The surface of endoribonuclease YbeY from Hydrogenobaculum that this binder covered took in one side of a helix, several β-strands and nearby loops. The binder was a helical miniprotein of 72 residues. All structures and changes in binding described here came from computation, not measurement.

Target sequence: MNKINLKTYKKLEIPKELKYLLKKRANHTLKFFGFKNSMLDIYITDDEEIKHLNSTYRQKDKPTDVLSFNINENIGNIYYLGEIVISYDTALKQAIEYGVSLEQELTRLLVHGIVHLIGYDHETSLEDEKTFFEKQESALAMFN

Starting binder: DKELEELFKKAKNDLKEVAKNPKDGEELFEKFKEIFRELAKNVEDFELLHTELGDFFPAFREVLFEFRDRNR

Folding the sequences together gives this model.
């Protein structure tokens, strides 16, 4: 059984049903990729916090919509993937820009982050970029 | 469990010591992962440890913010 922990920045008011849906979809995505006894942390925050994390950790220039902190270690019987940090503010802006619901955009960012945690525990290359996109789209198809 | 609490407390202190002379944010994260690995070697019940992990990532993020402020 996979374990999904979702925390939000205390000043954000995110509907409980949306948080529950994201946890379910994270678990379904992990199961799609063959994970059964894994753990994932999700932290949803605002643009200011994720920008600070991005500038310090990644040295800027990357989009600030999602960050992944890979642990990828076994702890007892649990495989700990790490933490995904999502900007709620950017997700809302991108949902409007792309003409999709906030729920759809948050799901896309969540799946994107999970594929990072799974794929980035190995290597980064131009060929991996194609594979990344294919895996992301395959997982997203479950939710439409 | 007192032994888990002491291990977690030591891990937080080790992270703070590493942060005193960091070169960059990637170095801090690699040291964080080393400390996490050492903690994981001593834990058989990850669900019990998981209650304390909320402190682990917030503590790392605090170190990242402190590092950024020093390099302004």
């Amino acid at each position: 059984m996979n374990k999904i922990n979702l925390k939000t920045y205390k000043k954000l008011e995110i509907p409980k049903e949306l948080k529950y849906l994201l946890k379910k979809r994270a678990n379904h995505t992990l199961k799609f990729f063959g994970f059964k006894n894994s753990m994932l942390d999700i932290y949803i925050t605002d643009d200011e916090e994720i920008k600070h994390l991005n500038s310090t950790y990644r040295q800027k220039d990357k989009p600030t919509d999602v960050l992944s902190f890979n642990i990828n270690e076994n702890i007892g019987n649990i495989y700990y993937l790490g933490e995904i940090v999502i900007s709620y503010d950017t997700a809302l802006k991108q949902a409007i820009e792309y003409g999709v619901s906030l729920e759809q955009e948050l799901t896309r960012l969540l799946v994107h982050g999970i594929v990072h945690l799974i794929g980035y525990d190995h290597e980064t290359s131009l060929e991996d970029e194609k594979t990344f996109f294919e895996k992301q789209e395959s997982a997203l198809a479950m939710f439409n | 469990d007192k032994e888990l609490e002491e291990l977690f407390k030591k891990a937080k202190n080790d992270l703070k010591e590493v942060a005193k002379n960091p070169k960059d944010g990637e170095e801090l994260f690699e040291k964080f992962k080393e400390i996490f690995r050492e903690l994981a070697k001593n834990v058989e019940d990850f669900e019990l440890l998981h209650t304390e992990l909320g402190d682990f990532f917030p503590a790392f993020r605090e170190v990242l913010f402190e590092f950024r402020d020093r390099n302004r």

Each candidate was built from the incumbent, the best design so far, and compared with it. Mutations always refer to the binder.

## Candidate 1

Lys33Ser + Phe46Leu + Arg68Asn altered the second and third helices of the starting design, which had no reliable placement on the target and so no contacts to list. The combination was inferior by the score. It also lacked a clear binding position, leaving the result unexplained, and was dropped.

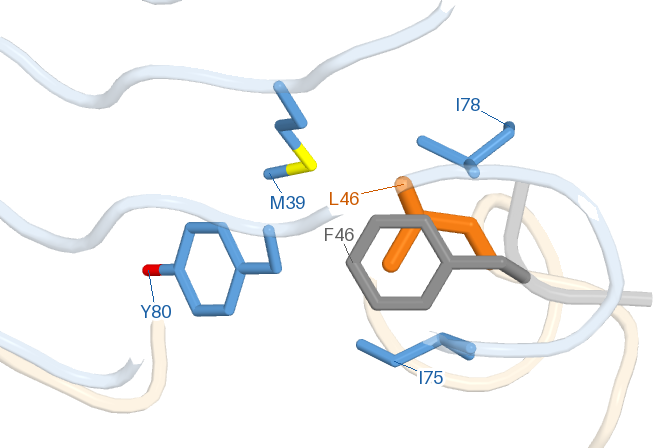
Phe46Leu near target Met39, Ile75, Ile78 and Tyr80, with the old side chain gray, the new one orange and target residues blue. Only one of the repeated predictions is pictured each time, with dashes for its possible hydrogen bonds; some don't hold up in repeat predictions, and the text doesn't count them.

## Candidate 2

Phe57Met replaced a third-helix ring that had no established partners. The mutation was predicted to stabilize the complex and gave a new incumbent. The binder now docked convincingly, with Met57 against target Phe69, Ile71 and Glu83. A flexible hydrophobic chain may have fitted where a rigid ring could not.

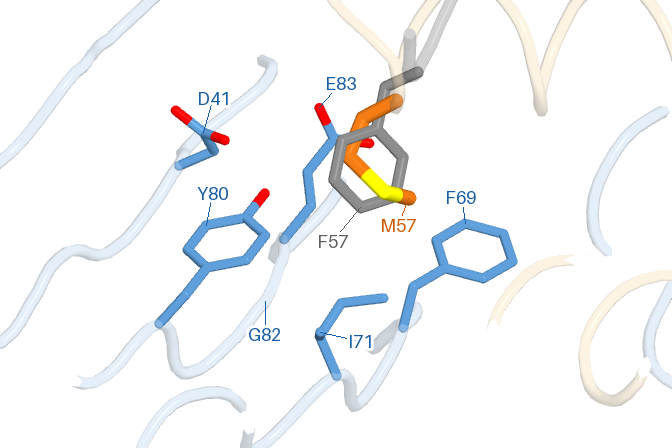
Phe57Met with target Phe69, Ile71, Tyr80 and Glu83.

## Candidate 3

Next came Glu26Gln + Phe36Leu + His50Gln. In the second helix, Glu26 had touched target Tyr57, and Phe36 target Ile71, Glu73, Ile75 and Tyr80; third-helix His50 had met target Met39. The set was predicted to be advantageous and was carried forward.

Gln26 kept its partner, Leu36 retained only target Tyr80, and Gln50 moved to target Ile78. Binder Leu53 gained target Ile75, while salt bridges to target Lys3 and Lys7 disappeared. Better hydrophobic fit may have outweighed those losses, though no single mutation could be credited.

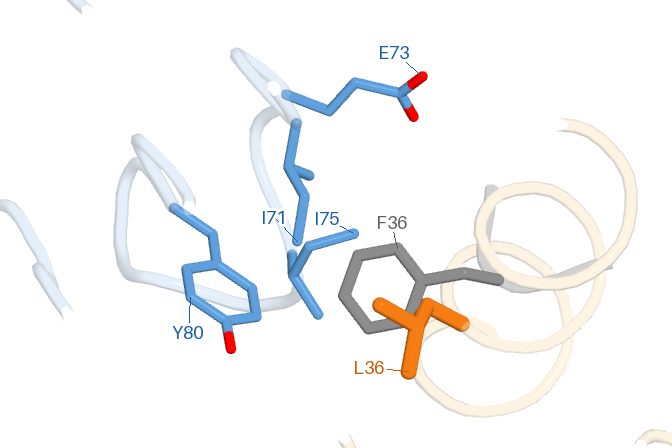
Phe36Leu with target Ile71, Glu73, Ile75 and Tyr80.

## Candidate 4

Phe29Ile changed a second-helix residue nestled against target Tyr57, Phe69, Asn70 and Ile71. It was predicted to be severely damaging and was rejected. The binder lost its defined position, suggesting that hydrophobicity alone was insufficient: short, branched isoleucine probably could not span these residues as a flat ring did.

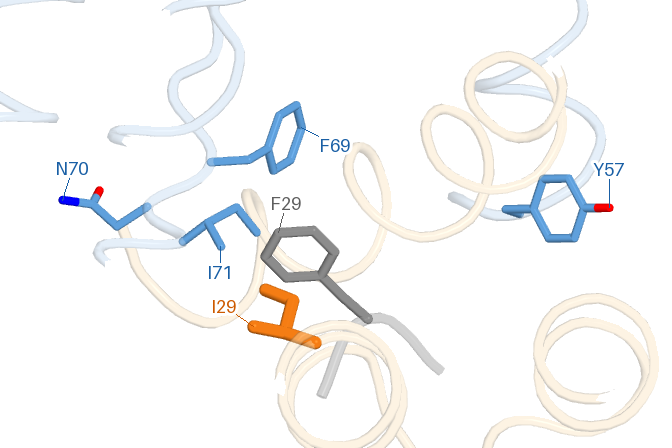
Phe29Ile with target Tyr57, Phe69, Asn70 and Ile71.

## Candidate 5

Phe65Pro replaced a third-helix ring resting on target Glu49, His52 and Leu53. This candidate was far inferior by the score and was discarded. No dependable docking remained. Proline lacks the backbone NH needed for helical hydrogen bonding, so it probably distorted the helix as well as removing packing surface.

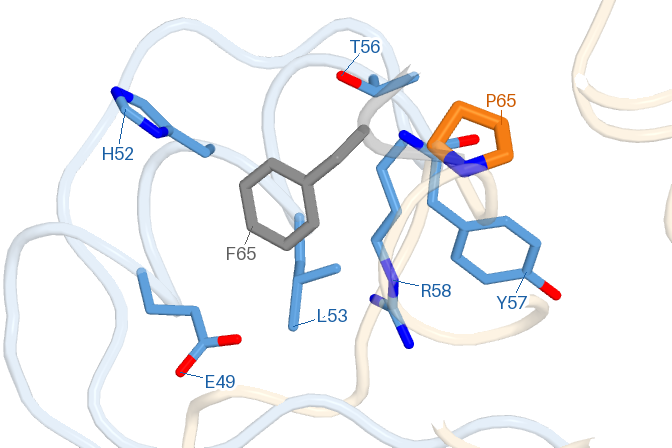
Phe65Pro overlaid on the incumbent's pose, near target Glu49, His52 and Leu53.

## Candidate 6

Asp24Leu + Leu49Ala + Leu64Val involved a loop aspartate hydrogen-bonded to target Gln59 and two third-helix leucines, Leu49 on target Ile75 and Leu64 on target Thr56 and Phe69. The trio was predicted to destabilize the complex greatly, and the incumbent stayed. Placement became uncertain. Losing a hydrogen-bonding group and shortening two packing side chains could each have contributed.

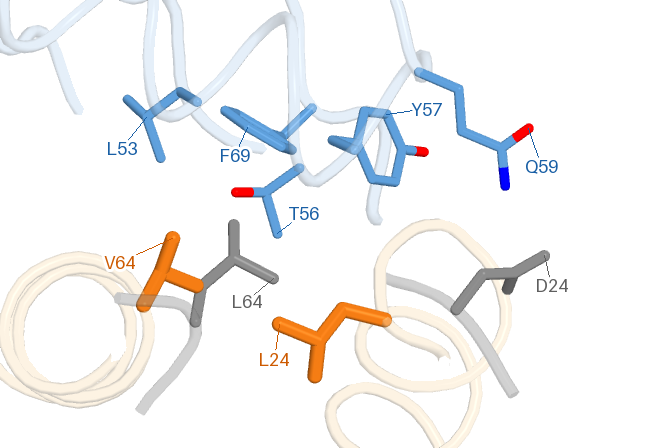
Leu64Val and Asp24Leu with target Thr56, Gln59 and Phe69.

## Candidate 7

Gly54Ser added a side chain where the third helix's backbone hydrogen-bonded to target Lys7. It was predicted to be tolerated, with no clear gain, and was not adopted. Ser54 kept that bond and touched target Asn5, while binder Gln26 gained a bond to the backbone of target Tyr57. There was apparently room for a small side chain but little reward.

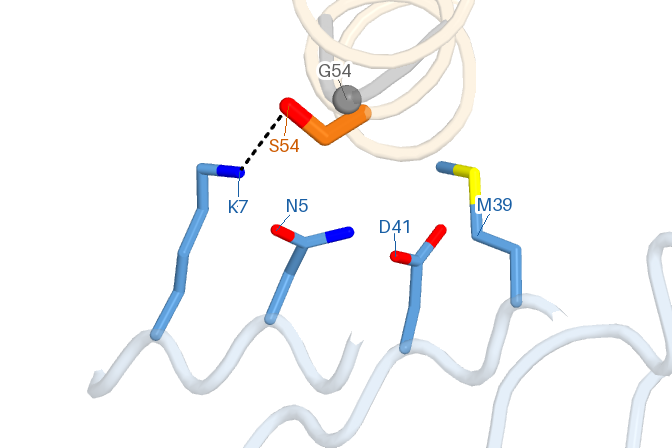
Gly54Ser with target Asn5, Lys7, Met39 and Asp41.

## Candidate 8

Phe29Arg + Phe46Asn + Phe60Arg exchanged three rings for polar groups. Phe29 had contacted target Tyr57, Phe69, Asn70 and Ile71; in the third helix, Phe46 had met target Gly76 and Asn77, and Phe60 target Phe69. Predicted to be highly damaging, the set was abandoned. The binder no longer settled in one place, plausibly because two charges now faced the hydrophobic patch around target Phe69.

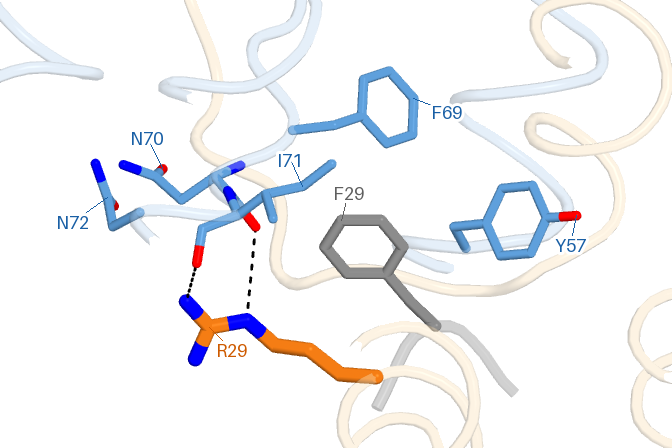
Phe29Arg with target Tyr57, Phe69, Asn70 and Ile71.

## Candidate 9

In Gln26Leu + Leu64Glu, the outgoing glutamine had lain against target Tyr57 and the leucine against target Thr56 and Phe69. The pair was much inferior by the score and was set aside. No trustworthy complex emerged. Burying a carboxylate beside target Phe69 would be costly, although Leu26 may have shared the blame.

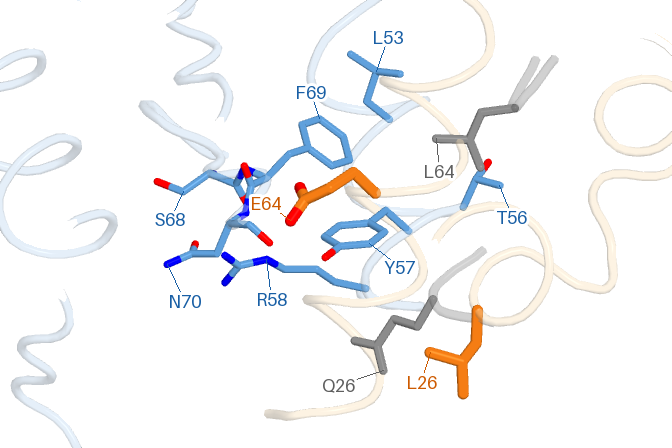
Leu64Glu and Gln26Leu overlaid on the incumbent's pose, near target Thr56, Tyr57 and Phe69.

## Candidate 10

Asp24Glu + Ala40Val + Gln50Met enlarged or reshaped three residues: Asp24, bonded to target Gln59; second-helix Ala40, on target Ile75; and Gln50, on target Ile78. Together they were predicted to destabilize the complex and were not kept.

Glu24 only grazed target Gln59, Val40 stayed on target Ile75, and Met50 added target Met39. Binder Phe46 shifted from target Gly76 and Asn77 to Ile78. The lost hydrogen bond or crowding by valine may have outweighed the added packing.

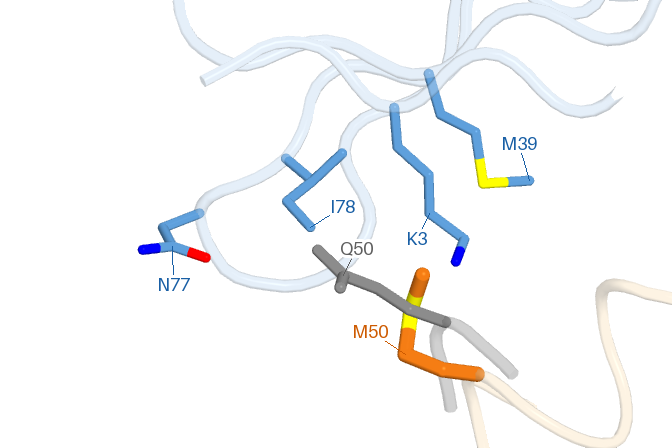
Gln50Met with target Lys3, Met39, Asn77 and Ile78.

## Candidate 11

Asp24Glu + Lys33Pro + Ala40Val repeated two of those mutations, at residues facing target Gln59 and Ile75, and replaced Lys33, which leaned on target Ile71. A large destabilization was predicted, so the incumbent remained. The docking became unreliable. Proline in the middle of the second helix was the likeliest cause, though it was not tested alone.

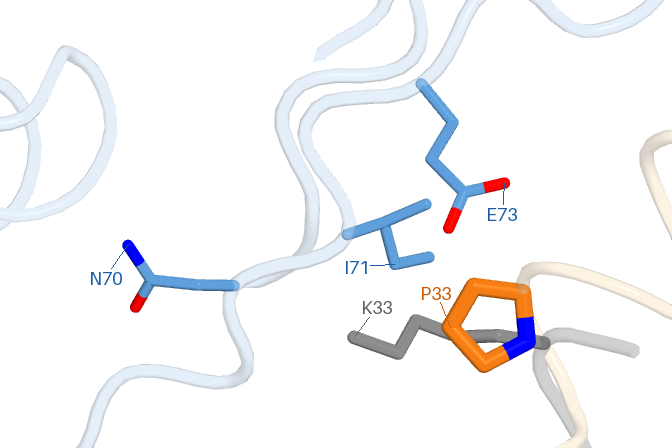
Lys33Pro overlaid on the incumbent's pose, near target Asn70, Ile71 and Glu73.

## Candidate 12

Asp24Asn + Arg61Gln neutralized two charges. Asp24 had bonded to target Gln59, while third-helix Arg61 had packed against target Tyr43 and Leu53 and formed a salt bridge with target Glu83. The pair was predicted to be very damaging and was rejected. No clear binding position survived. Glutamine offers neither arginine's reach nor its charge, a likely explanation, although Asn24 could not be excluded.

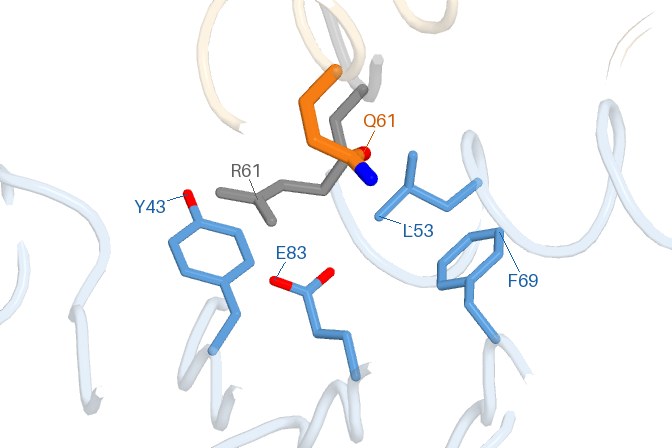
Arg61Gln overlaid on the incumbent's pose, near target Tyr43, Leu53, Phe69 and Glu83.

## Candidate 13

Phe46Lys changed the ring lying on target Gly76 and Asn77. It proved superior by the score and became the incumbent.

Lys46 packed against target Asn77 and Ile78. Binder Leu36 gained target Ile75, Leu49 gained target Ile78, and Glu44 formed a backbone hydrogen bond to target Asn77. Binder Arg37 lost contact with target Glu73, and Met57 with target Phe69. A long, flexible chain may have let this end of the binder settle more snugly.

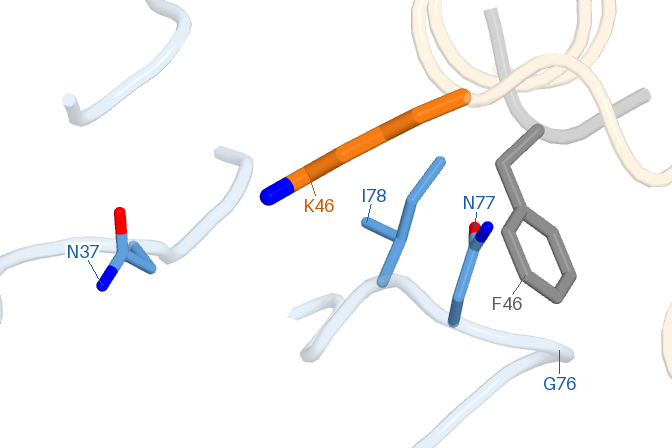
Phe46Lys with target Asn37, Gly76, Asn77 and Ile78.

## Candidate 14

Ala40Gly + Arg68Trp removed a methyl group touching target Ile75 and replaced a third-helix arginine that hydrogen-bonded to target Ser55 and packed on target Thr56. The pair was predicted to be advantageous and was retained.

Gly40 merely brushed target Ile75 and Gly76, Trp68 lay on target His52 and Thr56, and binder Met57 regained target Phe69. The broad indole may have covered the target helix better, but glycine's contribution could not be separated.

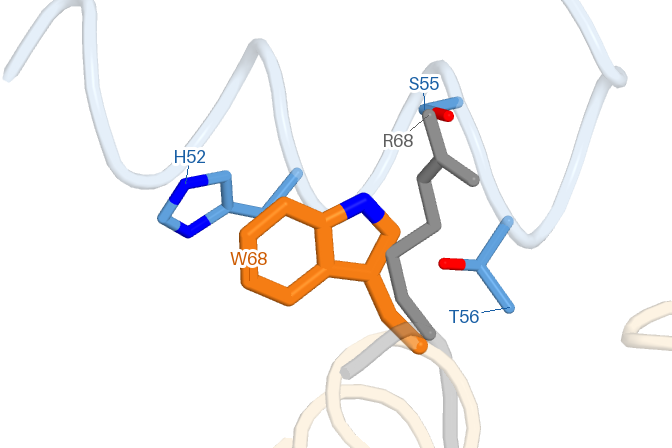
Arg68Trp with target His52, Ser55 and Thr56.

## Candidate 15

Asp55Asn + Leu64Met + Phe65Leu all lay in the third helix. Asp55 had scarcely reached target Lys7, Leu64 had packed on target Thr56 and Phe69, and Phe65 by now touched only target His52. Predicted to stabilize the complex, the three entered the incumbent together.

Asn55 had no persistent partner, Met64 added target Tyr57, and Leu65 met target Glu49, His52 and Leu53. Binder Met57 lost target Phe69 again, and Trp68 lost target Thr56. The two aliphatic chains plausibly fitted the target helix more closely.

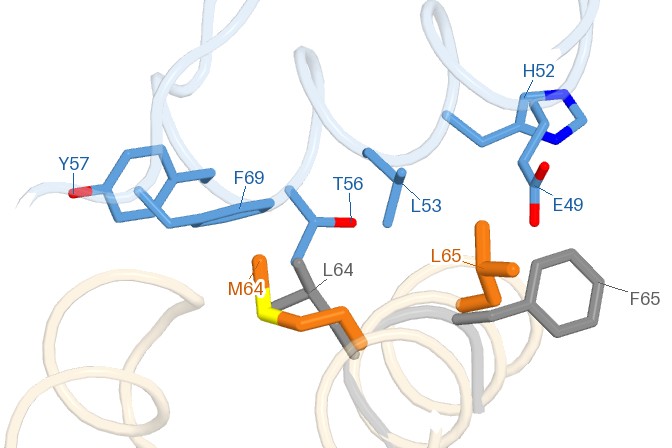
Leu64Met and Phe65Leu with target Glu49, His52, Leu53, Thr56, Tyr57 and Phe69.

## Candidate 16

Pro22Val + Gly54Ser + Trp68Tyr changed a loop proline with no lasting target contact, the glycine bonded to target Lys7, and the tryptophan on target His52. The result was about level by the score, leaving the incumbent in place.

Val22 found no steady partner, Ser54 touched target Asn5 and added hydrogen bonds to target Lys7 and Asp41, and Tyr68 met target His52 and Ser55. Binder Leu53 lost target Ile78. The new bonds may simply have replaced bonds to water.

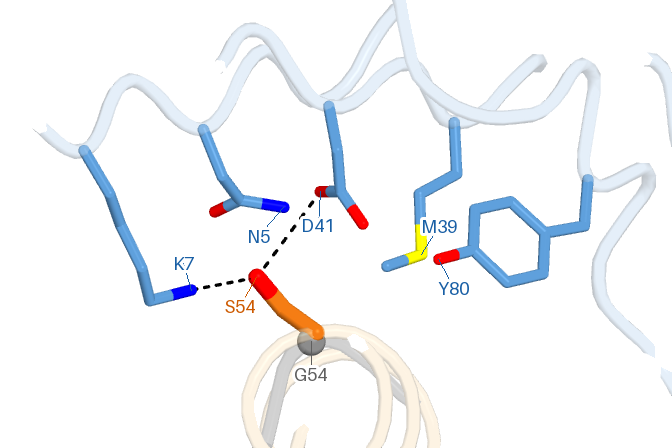
Gly54Ser with target Asn5, Lys7, Met39, Asp41 and Tyr80.

## The design and its target

Candidate 15 was the best overall, far superior to the start by the score and with a confidently predicted interface. It carried Glu26Gln + Phe36Leu + Ala40Gly + Phe46Lys + His50Gln + Asp55Asn + Phe57Met + Leu64Met + Phe65Leu + Arg68Trp.

Final binder: DKELEELFKKAKNDLKEVAKNPKDGQELFEKFKEILRELGKNVEDKELLQTELGNFMPAFREVMLEFWDRNR

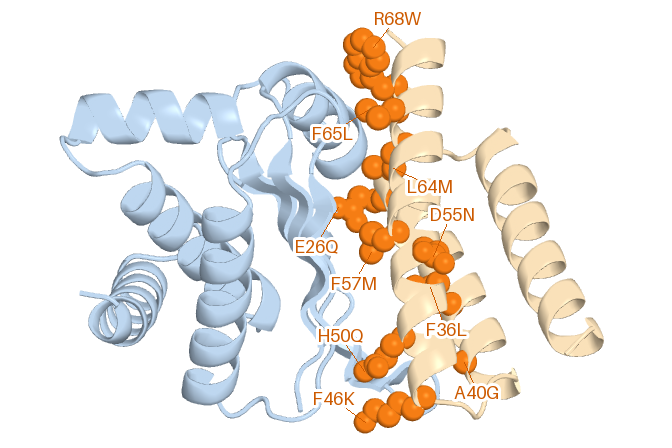
The final complex, with the target pale blue, the binder pale orange and side chains that differ from the start as orange spheres.

The predictions favored a hydrophobic center on target Tyr57, Phe69 and Ile71, covered by an aromatic ring at binder position 29, with Phe60 and Met64 alongside and flexible methionine at 57. On one flank, binder leucines 36, 49 and 53 covered the patch of target Ile75, Ile78 and Tyr80, with lysine preferred to phenylalanine at 46. On the other, leucine at 65 and an aromatic at 68 suited the helix around target His52.

The favored designs also kept binder Arg61 paired with target Glu83, Asp24 near target Gln59, and a small residue at 54, whose backbone bonded to target Lys7. The predictions argued against shrinking Phe29 or putting proline in the contact helices and, less directly, against shortening the packing leucines, neutralizing Arg61 or placing charge at binder positions 29, 60 and 64.